# Mutating a nanobody against OHCU decarboxylase

The target is 2-oxo-4-hydroxy-4-carboxy-5-ureidoimidazoline (OHCU) decarboxylase from Gammaproteobacteria.

Target sequence: MTLNELNALTPSQAYQYFEQACAAKNWVSQMVEARPYYSLARIETQAKLAWKACNNDDILEAFTAHPMIGDVDSLRAKFANTKAIASGEQSGTAQASEETLLALKKANEDYLKKHGFIFIICATGLSADTMLNALLARLPNSTDEEITIAAGEQLKITLLRLNKALTEEEKSE

Starting nanobody, numbered sequentially along the chain: QVQLQESGGGLVQAGGSLRLSCAASGSVSSDSYMGWYRQAPGKQREFVAISFSGLNVYAGSVKGRFTISRDNAKNTVYLQMNSLEPEDTAVYYCNVIQISGSYWGQGTQVTVSA

In silico complex, binder last:
């Protein structure tokens, strides 16, 4: 989608556009209200400002839009060695061992049980082994600390998605 | 509370072997993650290996050289380190991770000379 097309969307269409990058309603509303945008840099600046204005309830709302990968086949697909699997969010360069995938499944379940929300990490280019290490390092943290760390990771994911959405529309549609 | 006691560190020449042990006491869950991290001078602590639910996972840098094993009856985890390299020089920390918290040993020095 071009910037002119984004700026010409109805409020409802613009809401759906931004919601794909981040599901927090307060953040989405602020992004829609800050139109028009005349550069990607302005979109990214506004995304950061809107995220800074979000409270913990808004942050937790954003996390609900992420699927928890709860089985080994889904984890295997996520870390498969192909160029086209992720929009750059979750690509891996080596096939993960079955033991690593089983460990990720259990550690994700334990993280959710402890903190009440799924493990959030911007994993562009991370191997399954590196992701497991990050998860195990964060699992024992306090939930307040984890909300802060996960919010930082969500912003990275949001910015990545906003960048790709403009590029993707220029290429495919 | 969980208390951890490491042993087995020391000085070894490159190509040599060491075996680390870590005995855990206190409230250790059967579904806990027990494993090893290491920290070289001036570096962040890094993952080495974990054992949980009959599974063993290794950092890429130690795969094929290190073997973790766990004796749940004794709440003890072992790290067999073979083909040691100077880059393996670090303080090795035993770690137990469970929902109630993360527990660390005091560390044991492993020094690999050229």
């Amino acid at each position: 989608m071009t910037l002119n097309e984004l700026n010409a969307l109805t409020p409802s269409q613009a809401y759906q556009y931004f919601e794909q990058a981040c599901a927090a309603k307060n953040w989405v509303s602020q992004m829609v209200e800050a139109r028009p945008y005349y550069s990607l840099a302005r979109i990214e600046t506004q995304a950061k400002l809107a995220w800074k204005a979000c409270n913990n309830d808004d942050i937790l709302e954003a996390f609900t839009a992420h699927p928890m990968i709860g089985d080994v086949d889904s984890l295997r697909a996520k870390f498969a060695n192909t160029k086209a699997i992720a929009s750059g969010e979750q690509s891996g360069t080596a096939q993960a061992s079955e033991e690593t995938l089983l460990a990720l499944k259990k550690a994700n379940e334990d993280y959710l049980k402890k903190h009440g929300f799924i493990f959030i990490i911007c994993a562009t280019g991370l191997s399954a082994d590196t992701m497991l290490n990050a998860l195990l390092a964060r699992l024992p943290n306090s939930t307040d600390e984890e909300i802060t760390i996960a919010a930082g990771e969500q912003l990275k994911i949001t910015l990545l998605r906003l960048n790709k959405a403009l590029t993707e529309e220029e290429k495919s549609e | 509370q969980v208390q951890l006691q490491e042993s087995g560190g020391g000085l070894v020449q490159a190509g040599g072997s060491l075996r680390l042990s870590c005995a855990a006491s206190g409230s250790v869950s059967s579904d806990s993650y027990m494993g090893w991290y290491r920290q070289a001078p001036g570096k962040q602590r890094e993952f080495v290996a974990i054992s949980f639910s009959g599974l063993n996972v290794y950092a890429g840098s130690v795969k094929g050289r290190f073997t973790i094993s766990r004796d749940n009856a004794k709440n003890t985890v072992y790290l067999q380190m073979n083909s040691l390299e100077p880059e393996d020089t670090a303080v090795y920390y035993c770690n137990v991770i469970q929902i109630s918290g993360s527990y660390w040993g005091q560390g044991t020095q492993v020094t690999v000379s050229a």

Every structure and binding outcome here is computed, not measured.

## I99V

What's the verdict on I99V, in CDR3?

Result: Neutral, with predicted binding about level with the starting design, our first reference. Isoleucine packs against target K113, while the shorter valine rests on K114 and hydrogen-bonds to it through the backbone. One lysine contact is traded for another, and the reference stays.

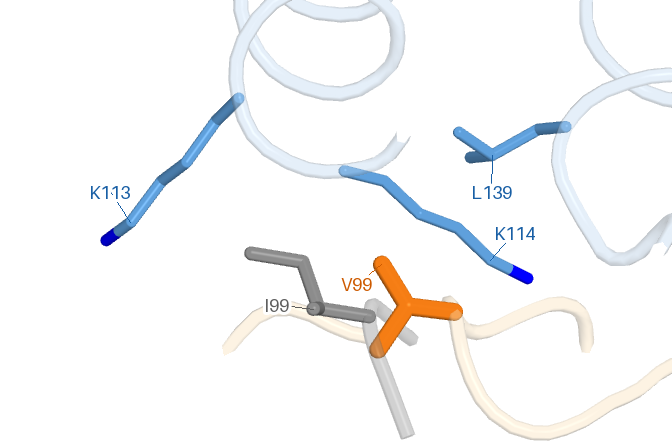
I99V beside target K113, K114 and L139, with the old side chain gray, the new one orange and target residues blue. Each close-up shows one of several predicted models, with close polar atoms joined by dashes; only those that persist from model to model count as bonds in the text.

## F52G and L55S

Do the CDR2 mutations F52G and L55S give the target a stronger partner?

Result: No, a far weaker one is predicted. F52 lies against target A103 and K106, and L55 against E99 and L102. Glycine holds no steady contact, and serine only grazes E99 and A103. Losing so much hydrophobic surface probably hurts, though the pair hides each mutation's share.

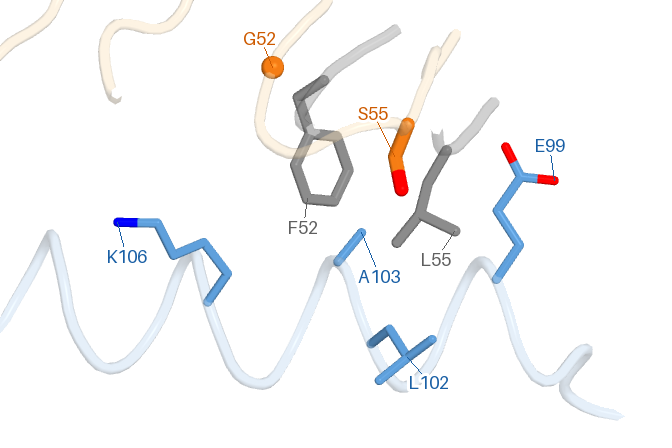
F52G and L55S with target E99, L102, A103 and K106.

## S102R

What happens to binding with S102R, in CDR3?

Result: It is predicted to weaken. Serine and arginine both pack on target P140, so the contacts don't explain the drop. Possibly a long, charged side chain is awkward beside this proline, where it finds no acidic partner.

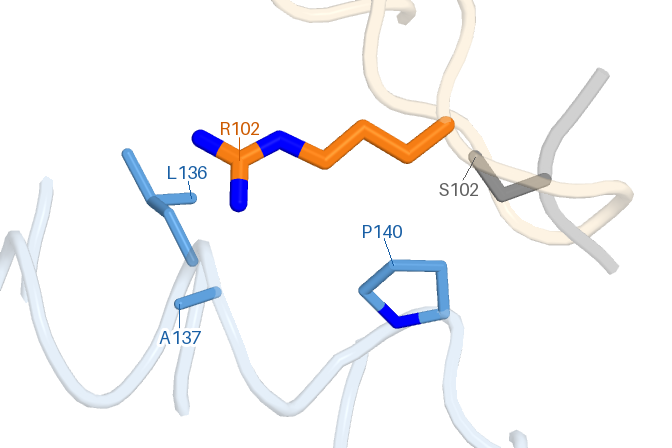
S102R with target L136, A137 and P140.

## Y33H and I99V

Y33H in CDR1, together with I99V: keep or toss?

Result: Keep; predicted binding improves, and this mutant becomes the reference. Y33 touches target K106, A107, D110, L136 and L139. Histidine retains the D110 hydrogen bond and the packing on D110 and L139, while V99 has no steady contact. Binder F52 picks up A107, and S53 picks up K106.

Since I99V alone was neutral, Y33H or the combination seems responsible, though the contacts offer no clear reason.

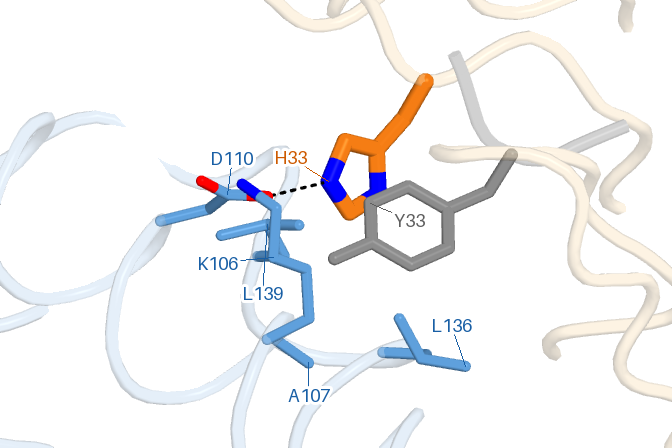
Y33H with target K106, A107, D110, L136 and L139.

## S53Y and V57L

What's the verdict on S53Y with V57L, both in CDR2?

Result: Strongly unfavourable for predicted binding. In the reference, S53 meets target K106, and V57 sits on the hydrophobic pair L132 and L136. Both replacements add bulk, but the mutant can't be placed reliably on the target, so there are no new contacts to interpret.

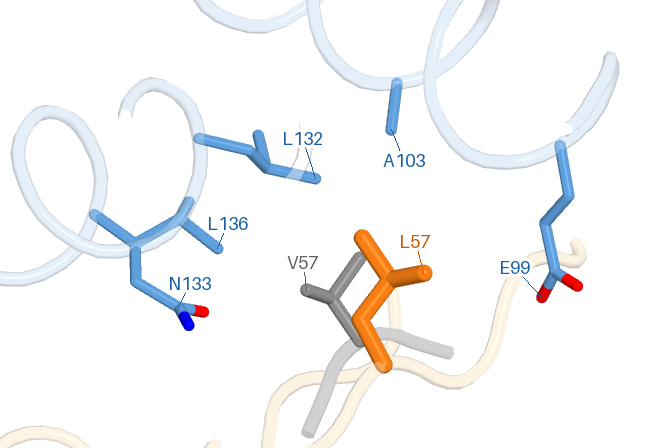
V57L with target E99, A103, L132, N133 and L136.

## S53E and S102Y

Does pairing S53E in CDR2 with S102Y in CDR3 make a stronger partner?

Result: No, the prediction is much weaker. S53 normally touches target K106, while S102 packs on P140 and hydrogen-bonds to its backbone. Glutamate could in principle pair with the lysine, and tyrosine could stack on the proline, but no trustworthy binding arrangement emerges. Either mutation could be the cause.

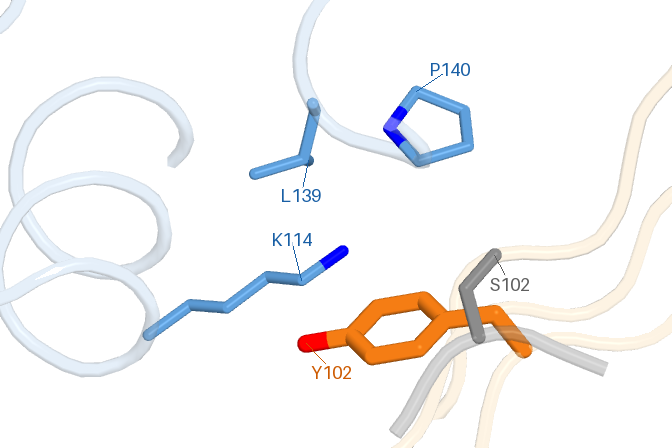
S102Y with target K114, L139 and P140.

## S53Y

What happens if we go with S53Y alone?

Result: Predicted binding is roughly unchanged, and the reference stays. Tyrosine preserves serine's contact with target K106 and reaches on to hydrogen-bond with D110, for no net benefit. Its tolerance here suggests that the earlier double mutant suffered from V57L or from the combination.

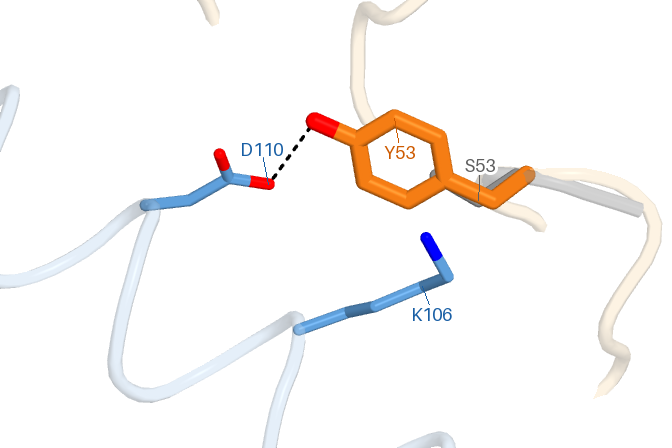
S53Y with target K106 and D110.

## F52E and S53D

F52E and S53D in CDR2: keep or toss?

Result: Toss; predicted binding falls sharply. F52 covers target A103, K106 and A107. Glutamate forms a salt bridge with K106, but gives up both alanines and lies near the like-charged D110. D53 loses serine's contact with K106, and binder H33, F47 and L55 also shed contacts. The salt bridge apparently can't make up for the lost packing and nearby repulsion.

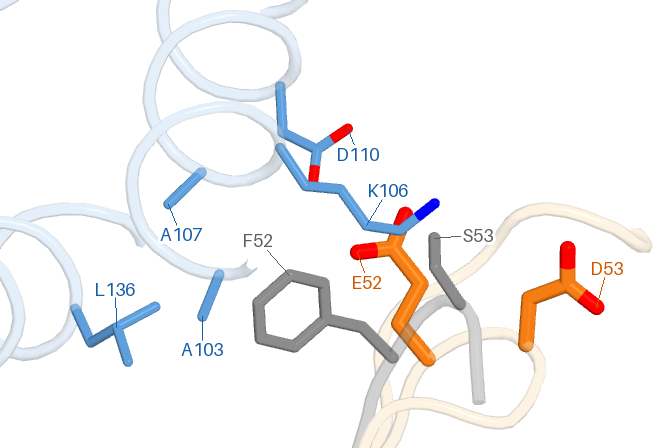
F52E and S53D with target A103, K106, A107, D110 and L136.

## I97W

What's the verdict on I97W, in CDR3?

Result: Favourable. Predicted binding improves, making this the new reference. Isoleucine contacts target K114, L139 and P140. Tryptophan keeps the first two, extends to D110 and hydrogen-bonds to the backbone of L139. Binder N95 now packs on P140, and V99 gains a backbone hydrogen bond to K114.

Tryptophan probably suits this spot because it combines a broad packing surface with a ring NH, a hydrogen-bond donor that isoleucine's side chain lacks.

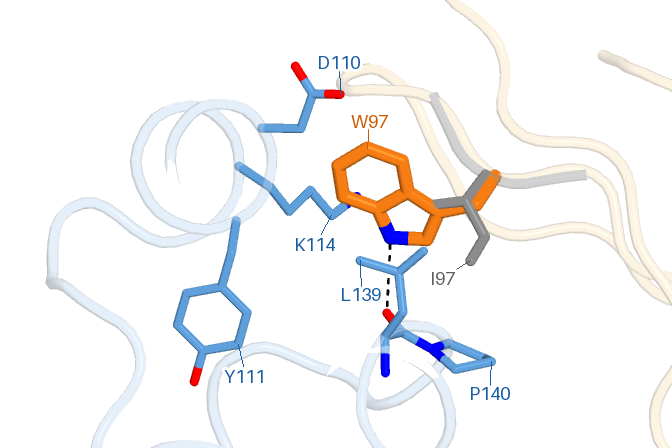
I97W with target D110, Y111, K114, L139 and P140.

## V99A

Does V99A, in CDR3, give the target a stronger partner?

Result: No, an equivalent one in the prediction, so valine stays. Valine packs on target K113 and makes the backbone hydrogen bond to K114, whereas alanine just brushes K114. With isoleucine, valine and alanine all tolerated, this side chain seems to contribute little.

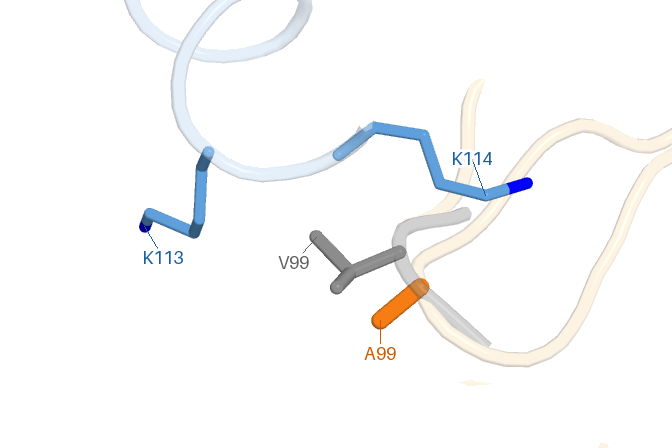
V99A with target K113 and K114.

## S32A and W97I

What happens with S32A in CDR1 and W97I in CDR3?

Result: Modelled binding gets weaker. Neither residue at binder position 32 holds a steady target contact. Isoleucine at 97 regains target P140 but loses D110 and the hydrogen bond to L139, and V99's bond to K114 goes too. This mirrors the gain from I97W alone, so losing tryptophan is the likely cause.

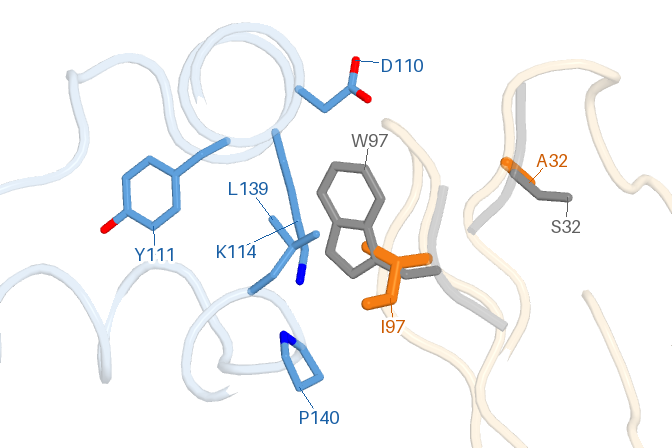
S32A and W97I with target D110, Y111, K114, L139 and P140.

## L55N

L55N, in CDR2: keep or toss?

Result: Either, as predicted binding hardly moves; the reference keeps leucine. L55 packs on target L102 and A103, while the polar asparagine holds only A103, and binder F52 adds a contact with L136. Position 55 apparently needn't be hydrophobic, which points toward F52G as the costlier half of the F52G and L55S pair.

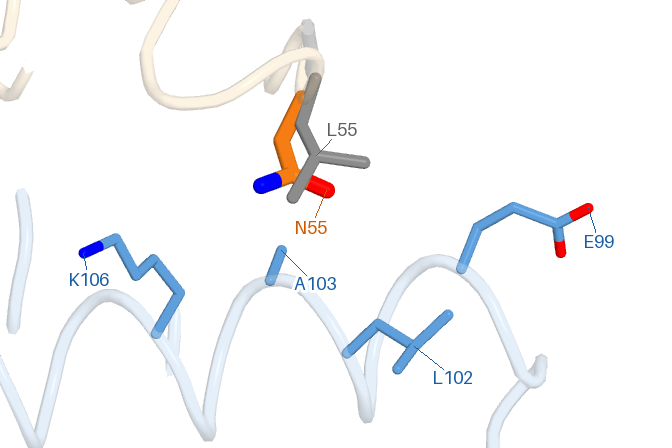
L55N with target E99, L102, A103 and K106.

## G101P

What's the verdict on G101P, in CDR3?

Result: Very unfavourable, with far weaker predicted binding. Glycine only skims target K114, and proline makes no lasting contact. The larger losses are nearby: binder N95 leaves P140, W97 loses its hydrogen bond to L139, and V99 loses its bond to K114. Proline's rigid backbone probably disrupts a loop shape that glycine allows.

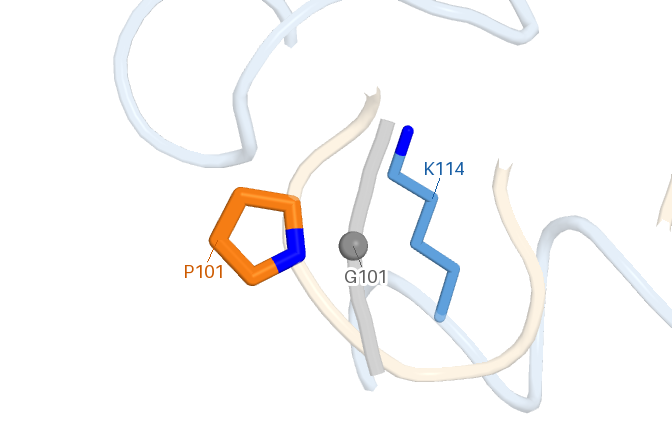
G101P with target K114.

## F52P and V57A

Do F52P and V57A, both in CDR2, make a stronger partner?

Result: No, a much weaker one is expected. Proline loses the phenylalanine's hold on target A103, K106 and A107, and alanine scarcely reaches valine's partners, L132 and L136. Framework residue F47 also leaves target N133. Two hydrophobic contact sites shrink at once, so the cost can't be assigned to either.

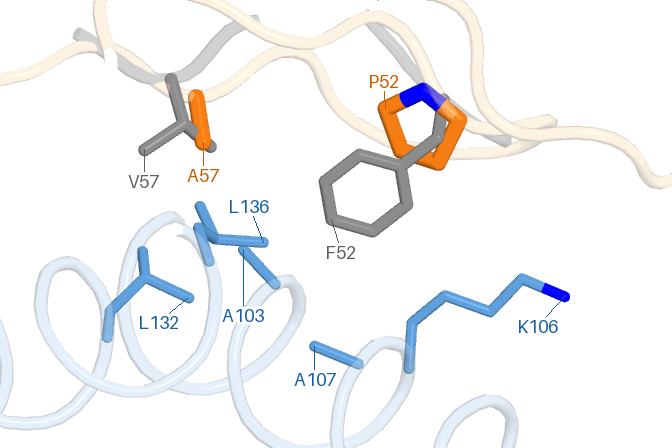
F52P and V57A with target A103, K106, A107, L132 and L136.

## H33Y and V57I

What happens with H33Y in CDR1 and V57I in CDR2?

Result: Predicted binding improves, and both mutations are carried forward. Like histidine, tyrosine hydrogen-bonds to target D110 and packs on L139. It also bonds to the K106 backbone and covers A107, which binder F52 gives up. Isoleucine keeps valine's contacts with L132 and L136 and adds A103.

Isoleucine branches at the same carbon as valine, so it may add surface while preserving the fit in a way leucine might not. Neither mutation is tested alone, and histidine was part of an earlier gain, so the best ring at 33 may depend on its surroundings.

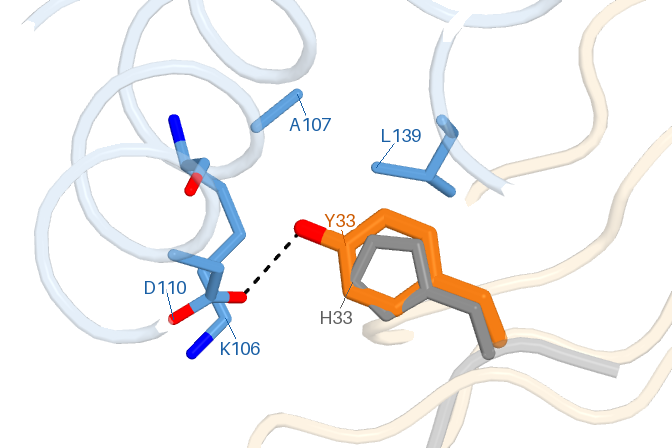
H33Y with target K106, A107, D110 and L139.

## The final design

This last mutant is the best overall, with a confidently modelled interface and far better predicted binding than the start. Its net mutations are V57I, I97W and I99V.

Final sequence: QVQLQESGGGLVQAGGSLRLSCAASGSVSSDSYMGWYRQAPGKQREFVAISFSGLNIYAGSVKGRFTISRDNAKNTVYLQMNSLEPEDTAVYYCNVWQVSGSYWGQGTQVTVSA

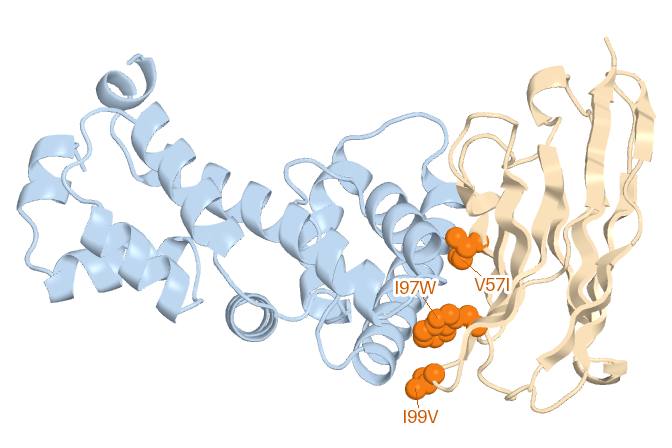
The final complex, with the target pale blue, the binder pale orange and side chains that differ from the start as orange spheres.

## What this target wants

The predictions favour hydrophobic cover on the target's helices, supported by well-placed hydrogen bonds. The clearest preference is tryptophan at binder position 97, packing on target D110, K114 and L139 and bonding to the L139 backbone. Position 33 suits a ring that can hydrogen-bond to D110.

In CDR2, the favoured designs keep phenylalanine at 52 against target A103 and K106, and valine or isoleucine at 57 against L132 and L136. Framework residues Y37, F47 and W104 complete the interface along target N133, L136, A137 and P140. Positions 55 and 99 are forgiving, and 53 accepts serine or tyrosine.

The predictions disfavour proline in place of G101 and arginine in place of S102. On the less certain evidence of double mutants, they also argue against replacing F52, acidic residues at 52 or 53, leucine or alanine at 57, and tyrosine at 102.